A phenylalanine on a helix of the ribosomal silencing factor RsfS, from an unclassified member of Candidatus Omnitrophota, was the landmark of the site examined here with a 120-residue nanobody. All structures and effects on binding described below were computed by a predictive model, not measured in a laboratory.

Target sequence: MAAKKKVTLGKTITGKEKALKILSFALGKKAQDPIIIDIRSLSHFCDYFILCSGTSQRHARAIYEEVIKSSKKNKIGIHHCENDSSSSWLLVDYYDIIMHIFTEESREFYGIERLWREAKRIRIPKKVLGNTEFNS

Starting nanobody: QVQLQESGGGLVQPGGSLRLSCAASGSTSNIIAMGWYRQDPGKGRELVALISWNGKTKYAGSVKGRFTISRDNAKNTVYLEMSSLKPEDTAVYYCNAKPFGGSLRLENFWGQGTQVTVSS

Backbone model:
């Protein structure tokens, strides 16, 4: 009763809940500065972008590898992955969701969250971020 | 659906200056970076300079302090001001645009290339 069973979670999920689940994999590897951008009004091919940062190229790659591994374990289908080690920008495409993992320097340089400033941001619940005070 | 038109290449003496221009047309609203790469025969393209849509700049170490990239947002045009040119700057210079969309890939669009020759 007191122990919640997580084993039965992770059945078919879509949309915002899917994006939050994928983000949780990256947060498990201490991904920084996460955001989820709702681009449904701006794109015919994709519903959400997830952005996060690694503190180094090595950390960004570790996040990327964890996200792929956890997605497979949780049966979340991956369409395409791109790892351009020279650009410090990594991408995991789930059809309706695209996760972007940057080094902090590349994220600042490309500034894609500012490019999509007018798009709605999805609130990230406290439980996804863990037991933190950042959800206020 | 992004077209890039380069201009401004040519022959110049060492120590001289040139200004390259690259005008972007077509579906330009999703371009997040533009800039210049260069290529010697038989080698791969190497970065020279990039400018992001929000004005951040990045340069190859070999050109820092001599080259300046800038953008005219009203004209969708990027410029490369090249000064203190050296013979090793001789190359074909390619305009590059990096679009961002729902694509699975980080795509690059390329211009046709413009020759820069630095010789006495």
């Amino acid at each position: 009763m007191a122990a919640k069973k997580k084993v039965t979670l992770g059945k078919t999920i879509t949309g915002k809940e899917k994006a939050l689940k994928i983000l949780s994999f990256a947060l498990g590897k201490k991904a920084q500065d996460p955001i989820i951008i709702d681009i449904r009004s701006l794109s015919h091919f994709c519903d959400y972008f997830i952005l996060c940062s690694g503190t180094s190229q090595r950390h960004a790659r570790a996040i990327y590898e964890e996200v792929i591994k956890s997605s497979k374990k949780n049966k979340i289908g991956i369409h395409h992955c791109e790892n351009d080690s020279s650009s410090s920008w990594l991408l995991v495409d789930y059809y309706d969701i695209i996760m972007h993992i940057f080094t902090e320097e590349s994220r600042e340089f490309y500034g894609i969250e500012r490019l999509w400033r007018e798009a709605k941001r999805i609130r990230i619940p406290k439980k996804v971020l863990g037991n933190t005070e950042f959800n206020s | 659906q992004v077209q890039l038109q380069e201009s401004g290449g040519g022959l110049v003496q060492p120590g001289g200056s040139l200004r390259l221009s690259c005008a972007a047309s077509g579906s330009t609203s999703n371009i997040i970076a533009m800039g210049w790469y260069r290529q010697d025969p038989g080698k791969g393209r190497e970065l020279v300079a990039l400018i992001s849509w929000n004005g951040k700049t990045k340069y190859a170490g070999s050109v820092k302090g001599r080259f300046t990239i800038s953008r005219d947002n009203a004209k969708n045009t990027v410029y490369l001001e090249m000064s203190s040119l050296k013979p090793e700057d001789t190359a074909v210079y390619y305009c590059n645009a990096k679009p961002f969309g729902g694509s699975l890939r980080l795509e690059n669009f390329w211009g046709q290339g413009t020759q820069v020759t630095v010789s006495s």

Numbering is sequential along each chain and follows no antibody scheme. The phenylalanine, target F109, lay against binder L50, S52, K56 and K58 of CDR2, while binder S52 and W53 hydrogen-bonded to the backbones of target F109 and Y110, respectively. Binder I32 and A33 of CDR1 and K98 of CDR3 surrounded target Y110. Also in CDR3, F100 met a largely aromatic patch formed by target F49, W89, H100, I112 and W116.

The N54L mutant was predicted to bind more strongly than the starting design. In CDR2, the asparagine had only grazed target E108, F109, G111 and R114, whereas leucine packed against R114, probably exploiting the nonpolar stem of the arginine. This mutant became the best design so far.

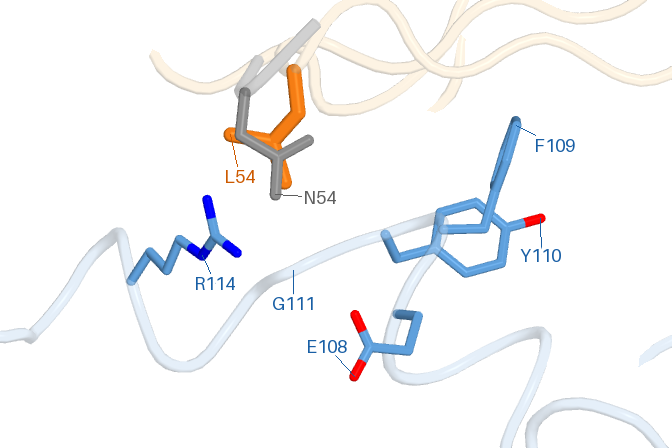
N54L beside target E108, F109, Y110, G111 and R114, with the old side chain in gray, the new one in orange and the target in blue. The close-ups each come from a single predicted structure, whose polar contacts are dashed; the discussion ignores those that don't recur across predictions.

K56L, applied to this design, yielded a binder of equivalent predicted affinity and was not kept. Lysine and leucine both rested on target E108 and F109, suggesting that this CDR2 position worked through its hydrocarbon and did not need a charge.

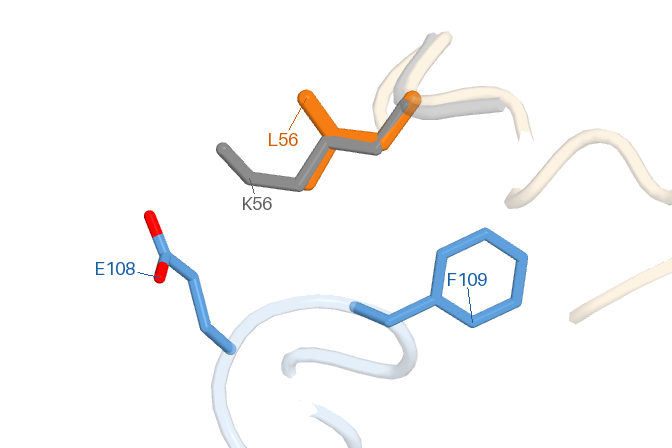
K56L with target E108 and F109.

W53I/K56A/R105Y was flagged in the predictions for a possible loss of affinity and was dropped. Binder I53 kept target L115 but lost the tryptophan's contact with R114 and its hydrogen bond to the Y110 backbone. Binder A56 no longer reached target E108, and Y105 in CDR3 retained target H80 but not E82. New contacts from binder L54 to target G111 and L115 apparently did not compensate, though no single mutation could be blamed.

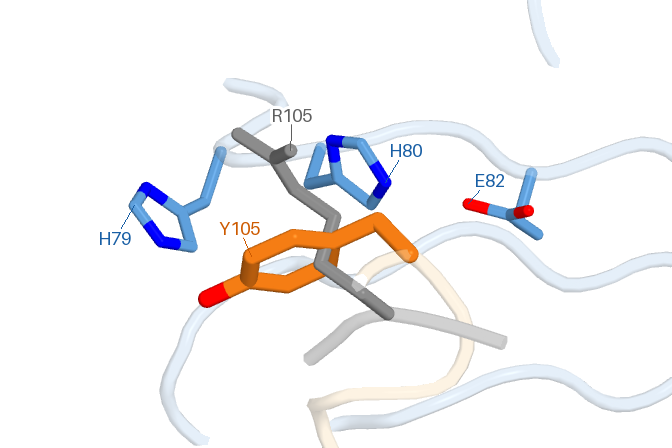
R105Y with target H79, H80 and E82, the old binder superimposed on the new pose.

Against the target, L104M made for essentially unchanged computed binding, and leucine stayed. In the best design so far, this CDR3 residue lay on target F45 and I98, and the similarly hydrophobic methionine did the same.

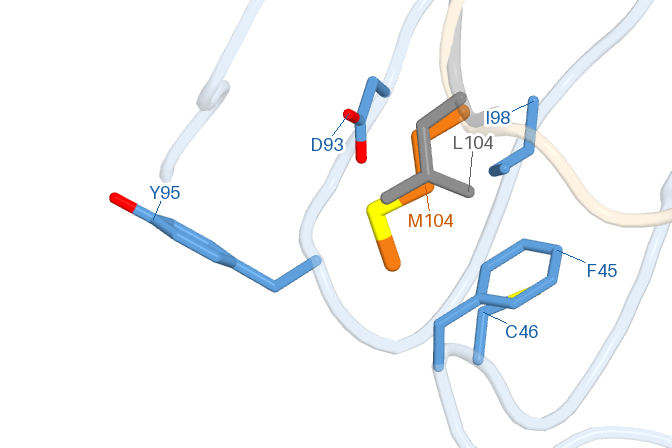
L104M with target F45, C46, D93, Y95 and I98.

The L54N/K58D/G101S mutant was expected to bind far more weakly than the best design so far and was rejected. Restoring asparagine loosened the contact with target R114, binder D58 remained on target F109, and S101 in CDR3 found no stable partner. The reversion probably contributed, given the earlier N54L result, but the shares of the charge reversal and the lost glycine were unresolved.

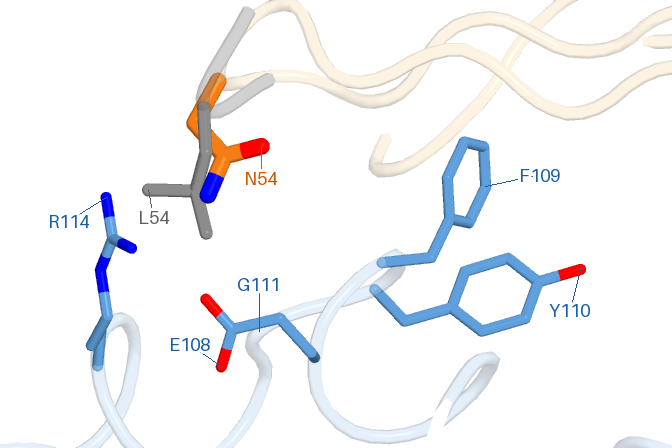
L54N with target E108, F109, Y110, G111 and R114.

Introducing I32P/L50N/L54F yielded a looser modelled binder, which was set aside. Binder residue 32 exchanged target W89 and Y110 for I112 and L115, while binder N50 stayed on target F109. Binder F54 spread across target G111, R114 and L115, but its neighbour W53 lost both R114 and the hydrogen bond to Y110. The proline or the larger ring may have displaced the tryptophan.

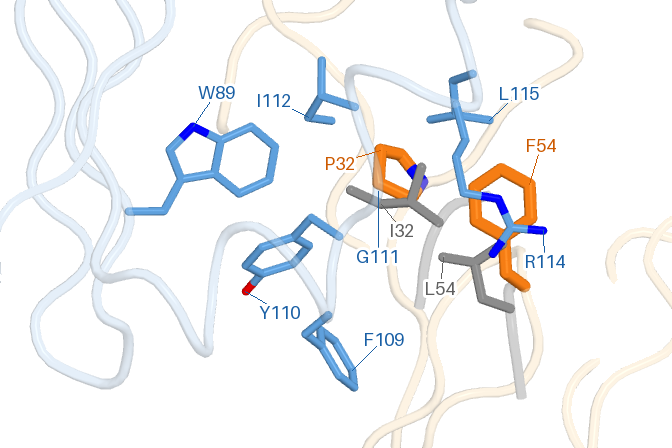
L54F and I32P with target residues including W89, Y110, I112, R114 and L115.

For L50F/G101Y/L106V, the prediction signalled a possible affinity loss, and the mutations were not retained. Binder Y101 settled on target F45, which glycine had only brushed, but binder F50 scarcely reached target F109. In CDR3, V106 lacked the leucine's packing with target E82, W89 and L91 and its backbone hydrogen bond to E82. Together these losses plausibly outweighed the added aromatic contact.

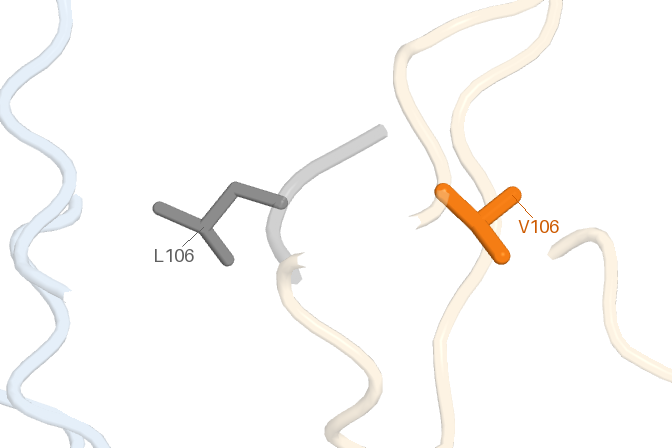
L106V, with the old binder superimposed on the new pose and no target residue near enough to draw.

I32M/S52D/L106H made for a far worse predicted binder and was discarded. The mutant could not be placed reliably on the target, so no new contacts could explain the result. The replaced residues, one in each CDR, had engaged target W89 and Y110, the F109 backbone, and the surface around E82 and L91.

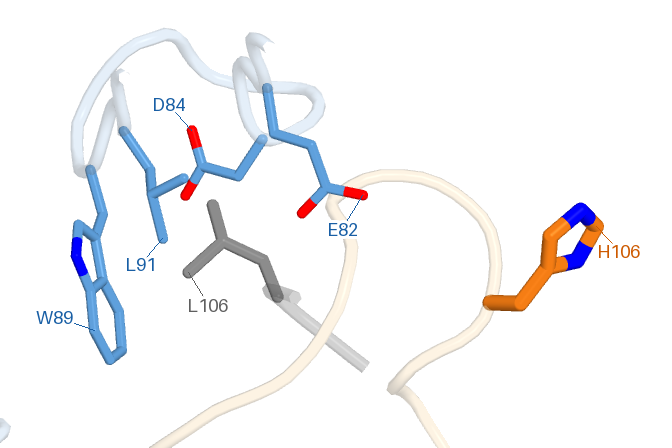
L106H with target E82, D84, W89 and L91, the mutant superimposed on the earlier design's pose.

The I51V/S52I/W53Y mutant was predicted to show far weaker binding than the best design so far and was also discarded. Its orientation was again uncertain. Binder I51 had been marginal, but S52 and W53 had both hydrogen-bonded to the target backbone. Isoleucine lacks serine's hydroxyl and tyrosine positions its donor differently from tryptophan, so disruption of that anchor was a reasonable inference.

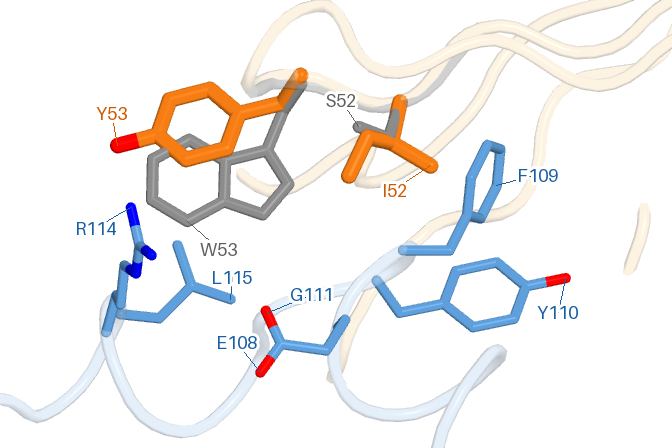
W53Y and S52I with target residues including F109, Y110, R114 and L115, the mutant superimposed on the earlier design's pose.

G101F yielded computed binding on par with the best design so far and was not adopted. Like glycine, the ring only skimmed target F45, adding bulk without firm packing. The backbone hydrogen bond from binder L106 to target E82 disappeared, suggesting that it mattered little.

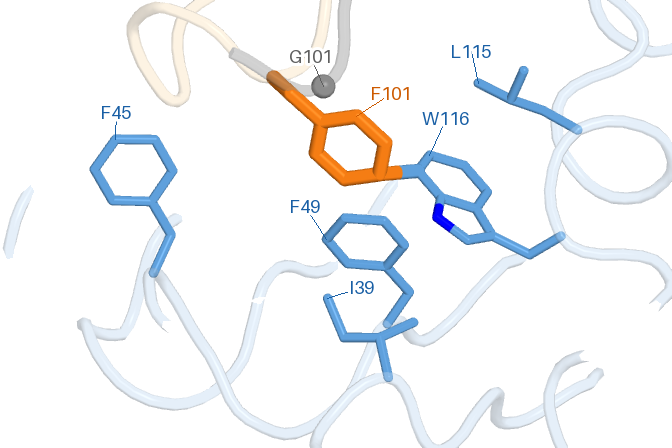
G101F with target I39, F45, F49, L115 and W116.

K56R was flagged for a possible fall in predicted affinity and was left out. Arginine preserved the packing on target E108 and F109 and added a hydrogen bond to the E108 backbone. However, it also brought its positive charge near target R114, and that repulsion may have cost more than the bond supplied.

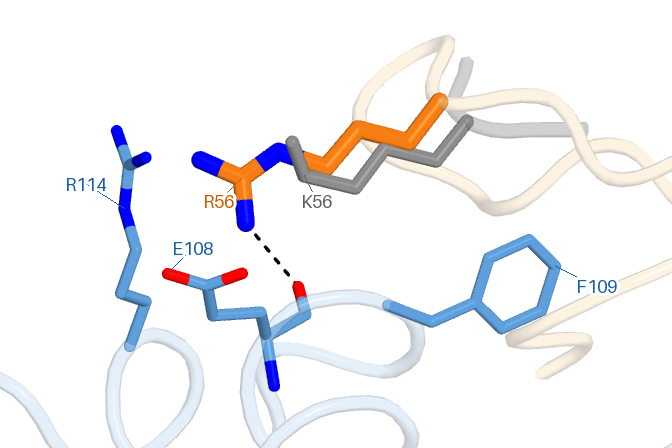
K56R with target E108, F109 and R114.

Against the target, K56L/K58R/L106P made for a better modelled binder and became the best design so far. Binder L56 held target E108 and F109, while binder R58 kept F109 and gained a hydrogen bond to target S106. Binder P106 gave up target E82 but retained W89 and L91, perhaps while stiffening CDR3. Nearby, binder R105 gained target L91, and binder L104 left target F45 and I98. Since K56L alone had been neutral, the gain presumably involved the other mutations, whose effects were not separated.

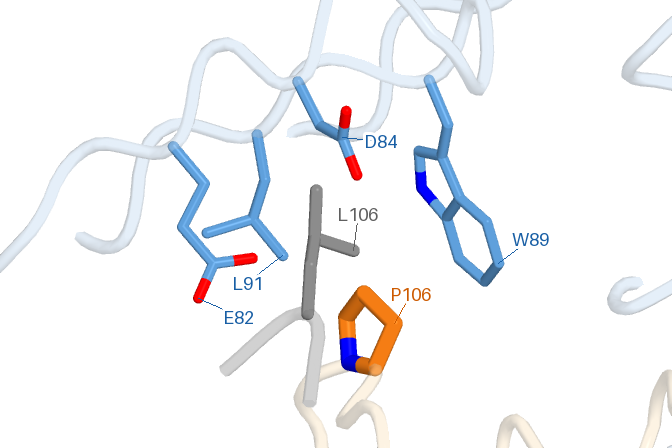
L106P with target E82, D84, W89 and L91.

The L54Q mutant was expected to bind more weakly than this new design, so leucine was retained. Glutamine replaced packing on target R114 with a hydrogen bond to it. Binder F100 also lost target L115, and binder P106 lost target L91. As with asparagine, a polar amide seemed less suited here than leucine's nonpolar surface.

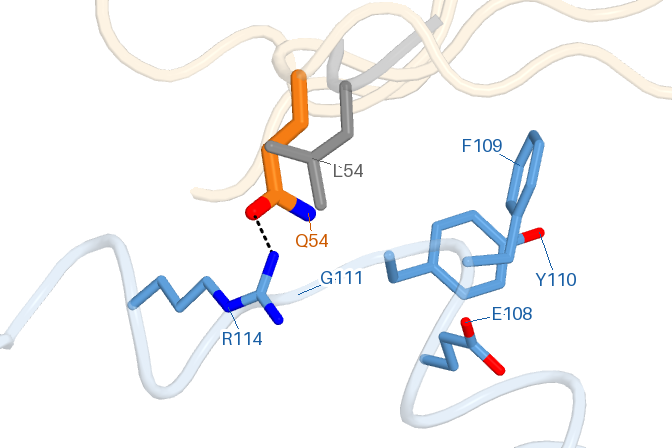
L54Q with target E108, F109, Y110, G111 and R114.

A33W/R58M/L104D, applied to the same design, yielded a far looser predicted binder with no dependable placement, and was rejected. Tryptophan may have been too large for alanine's place against target Y110, methionine could not reproduce arginine's bond to target S106, and aspartate introduced charge where leucine had met target C46 and F49. None of these explanations was tested separately.

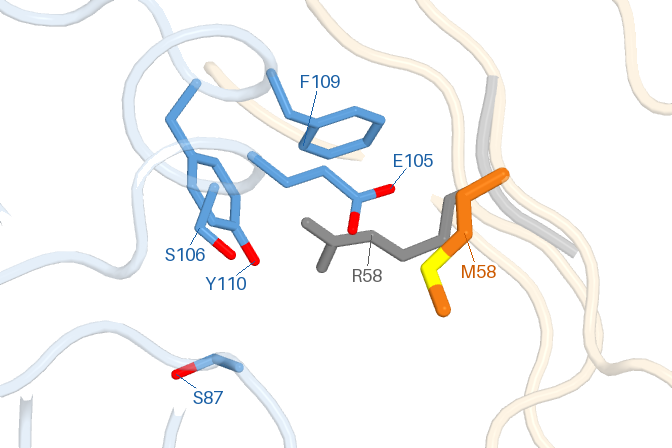
R58M with target S87, E105, S106, F109 and Y110, the mutant superimposed on the earlier design's pose.

For I32F, the prediction pointed to a large loss of affinity, and isoleucine stayed. The ring kept target W89 and reached I112, L115 and W116, but abandoned Y110. In CDR3, binder L104 moved from target C46 to L42 and S43, and binder R105 lost its packing on target H80 and L91. The phenylalanine may have crowded the patch used by binder F100 and thereby shifted that loop.

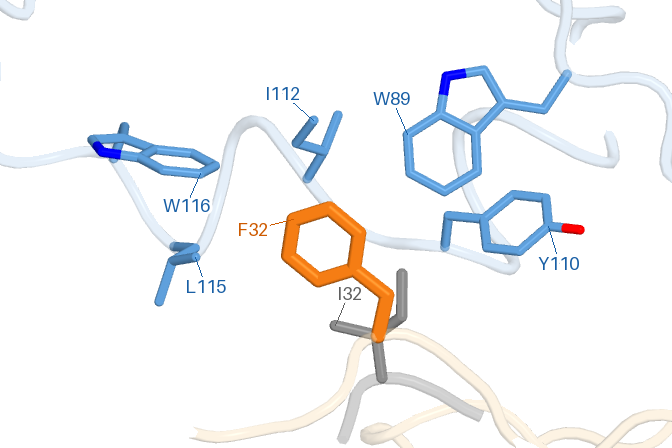
I32F with target W89, Y110, I112, L115 and W116.

The best design overall carried N54L/K56L/K58R/L106P. It was predicted to bind far better than the starting nanobody, with moderate confidence in the modelled interface.

Final nanobody: QVQLQESGGGLVQPGGSLRLSCAASGSTSNIIAMGWYRQDPGKGRELVALISWLGLTRYAGSVKGRFTISRDNAKNTVYLEMSSLKPEDTAVYYCNAKPFGGSLRPENFWGQGTQVTVSS

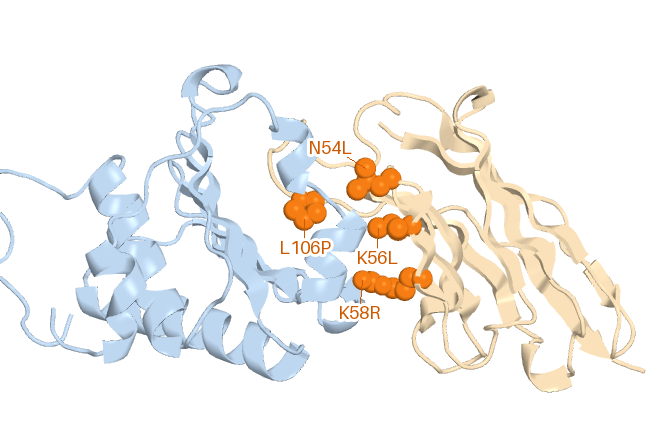
The final complex, with the target in pale blue, the binder in pale orange and side chains that differ from the start as orange spheres.

Taken together, the predictions favored a binder that enclosed target F109 and Y110, with S52 and W53 hydrogen-bonding to their backbones, aliphatic I32 and L50 packed alongside, and a small A33 and the long K98 against the tyrosine. Apart from I32, these assignments rested on contacts or combined mutations. Leucine was preferred at binder position 54 against target R114, leucine or lysine served at 56, and arginine at 58 reached target S106 as part of a favorable combination. In CDR3, the never-mutated F100 covered the aromatic patch, a hydrophobic residue suited 104, R105 formed a salt bridge with target D93, and P106 lay on target W89 and L91.

The predictions disfavored an aromatic ring at binder position 32, polar amides at 54, arginine at 56 near target R114, and combinations that replaced binder S52 or W53. Extra bulk at binder position 101 offered no predicted benefit, and a new hydrogen bond did not help when it came with lost packing or a nearby like charge.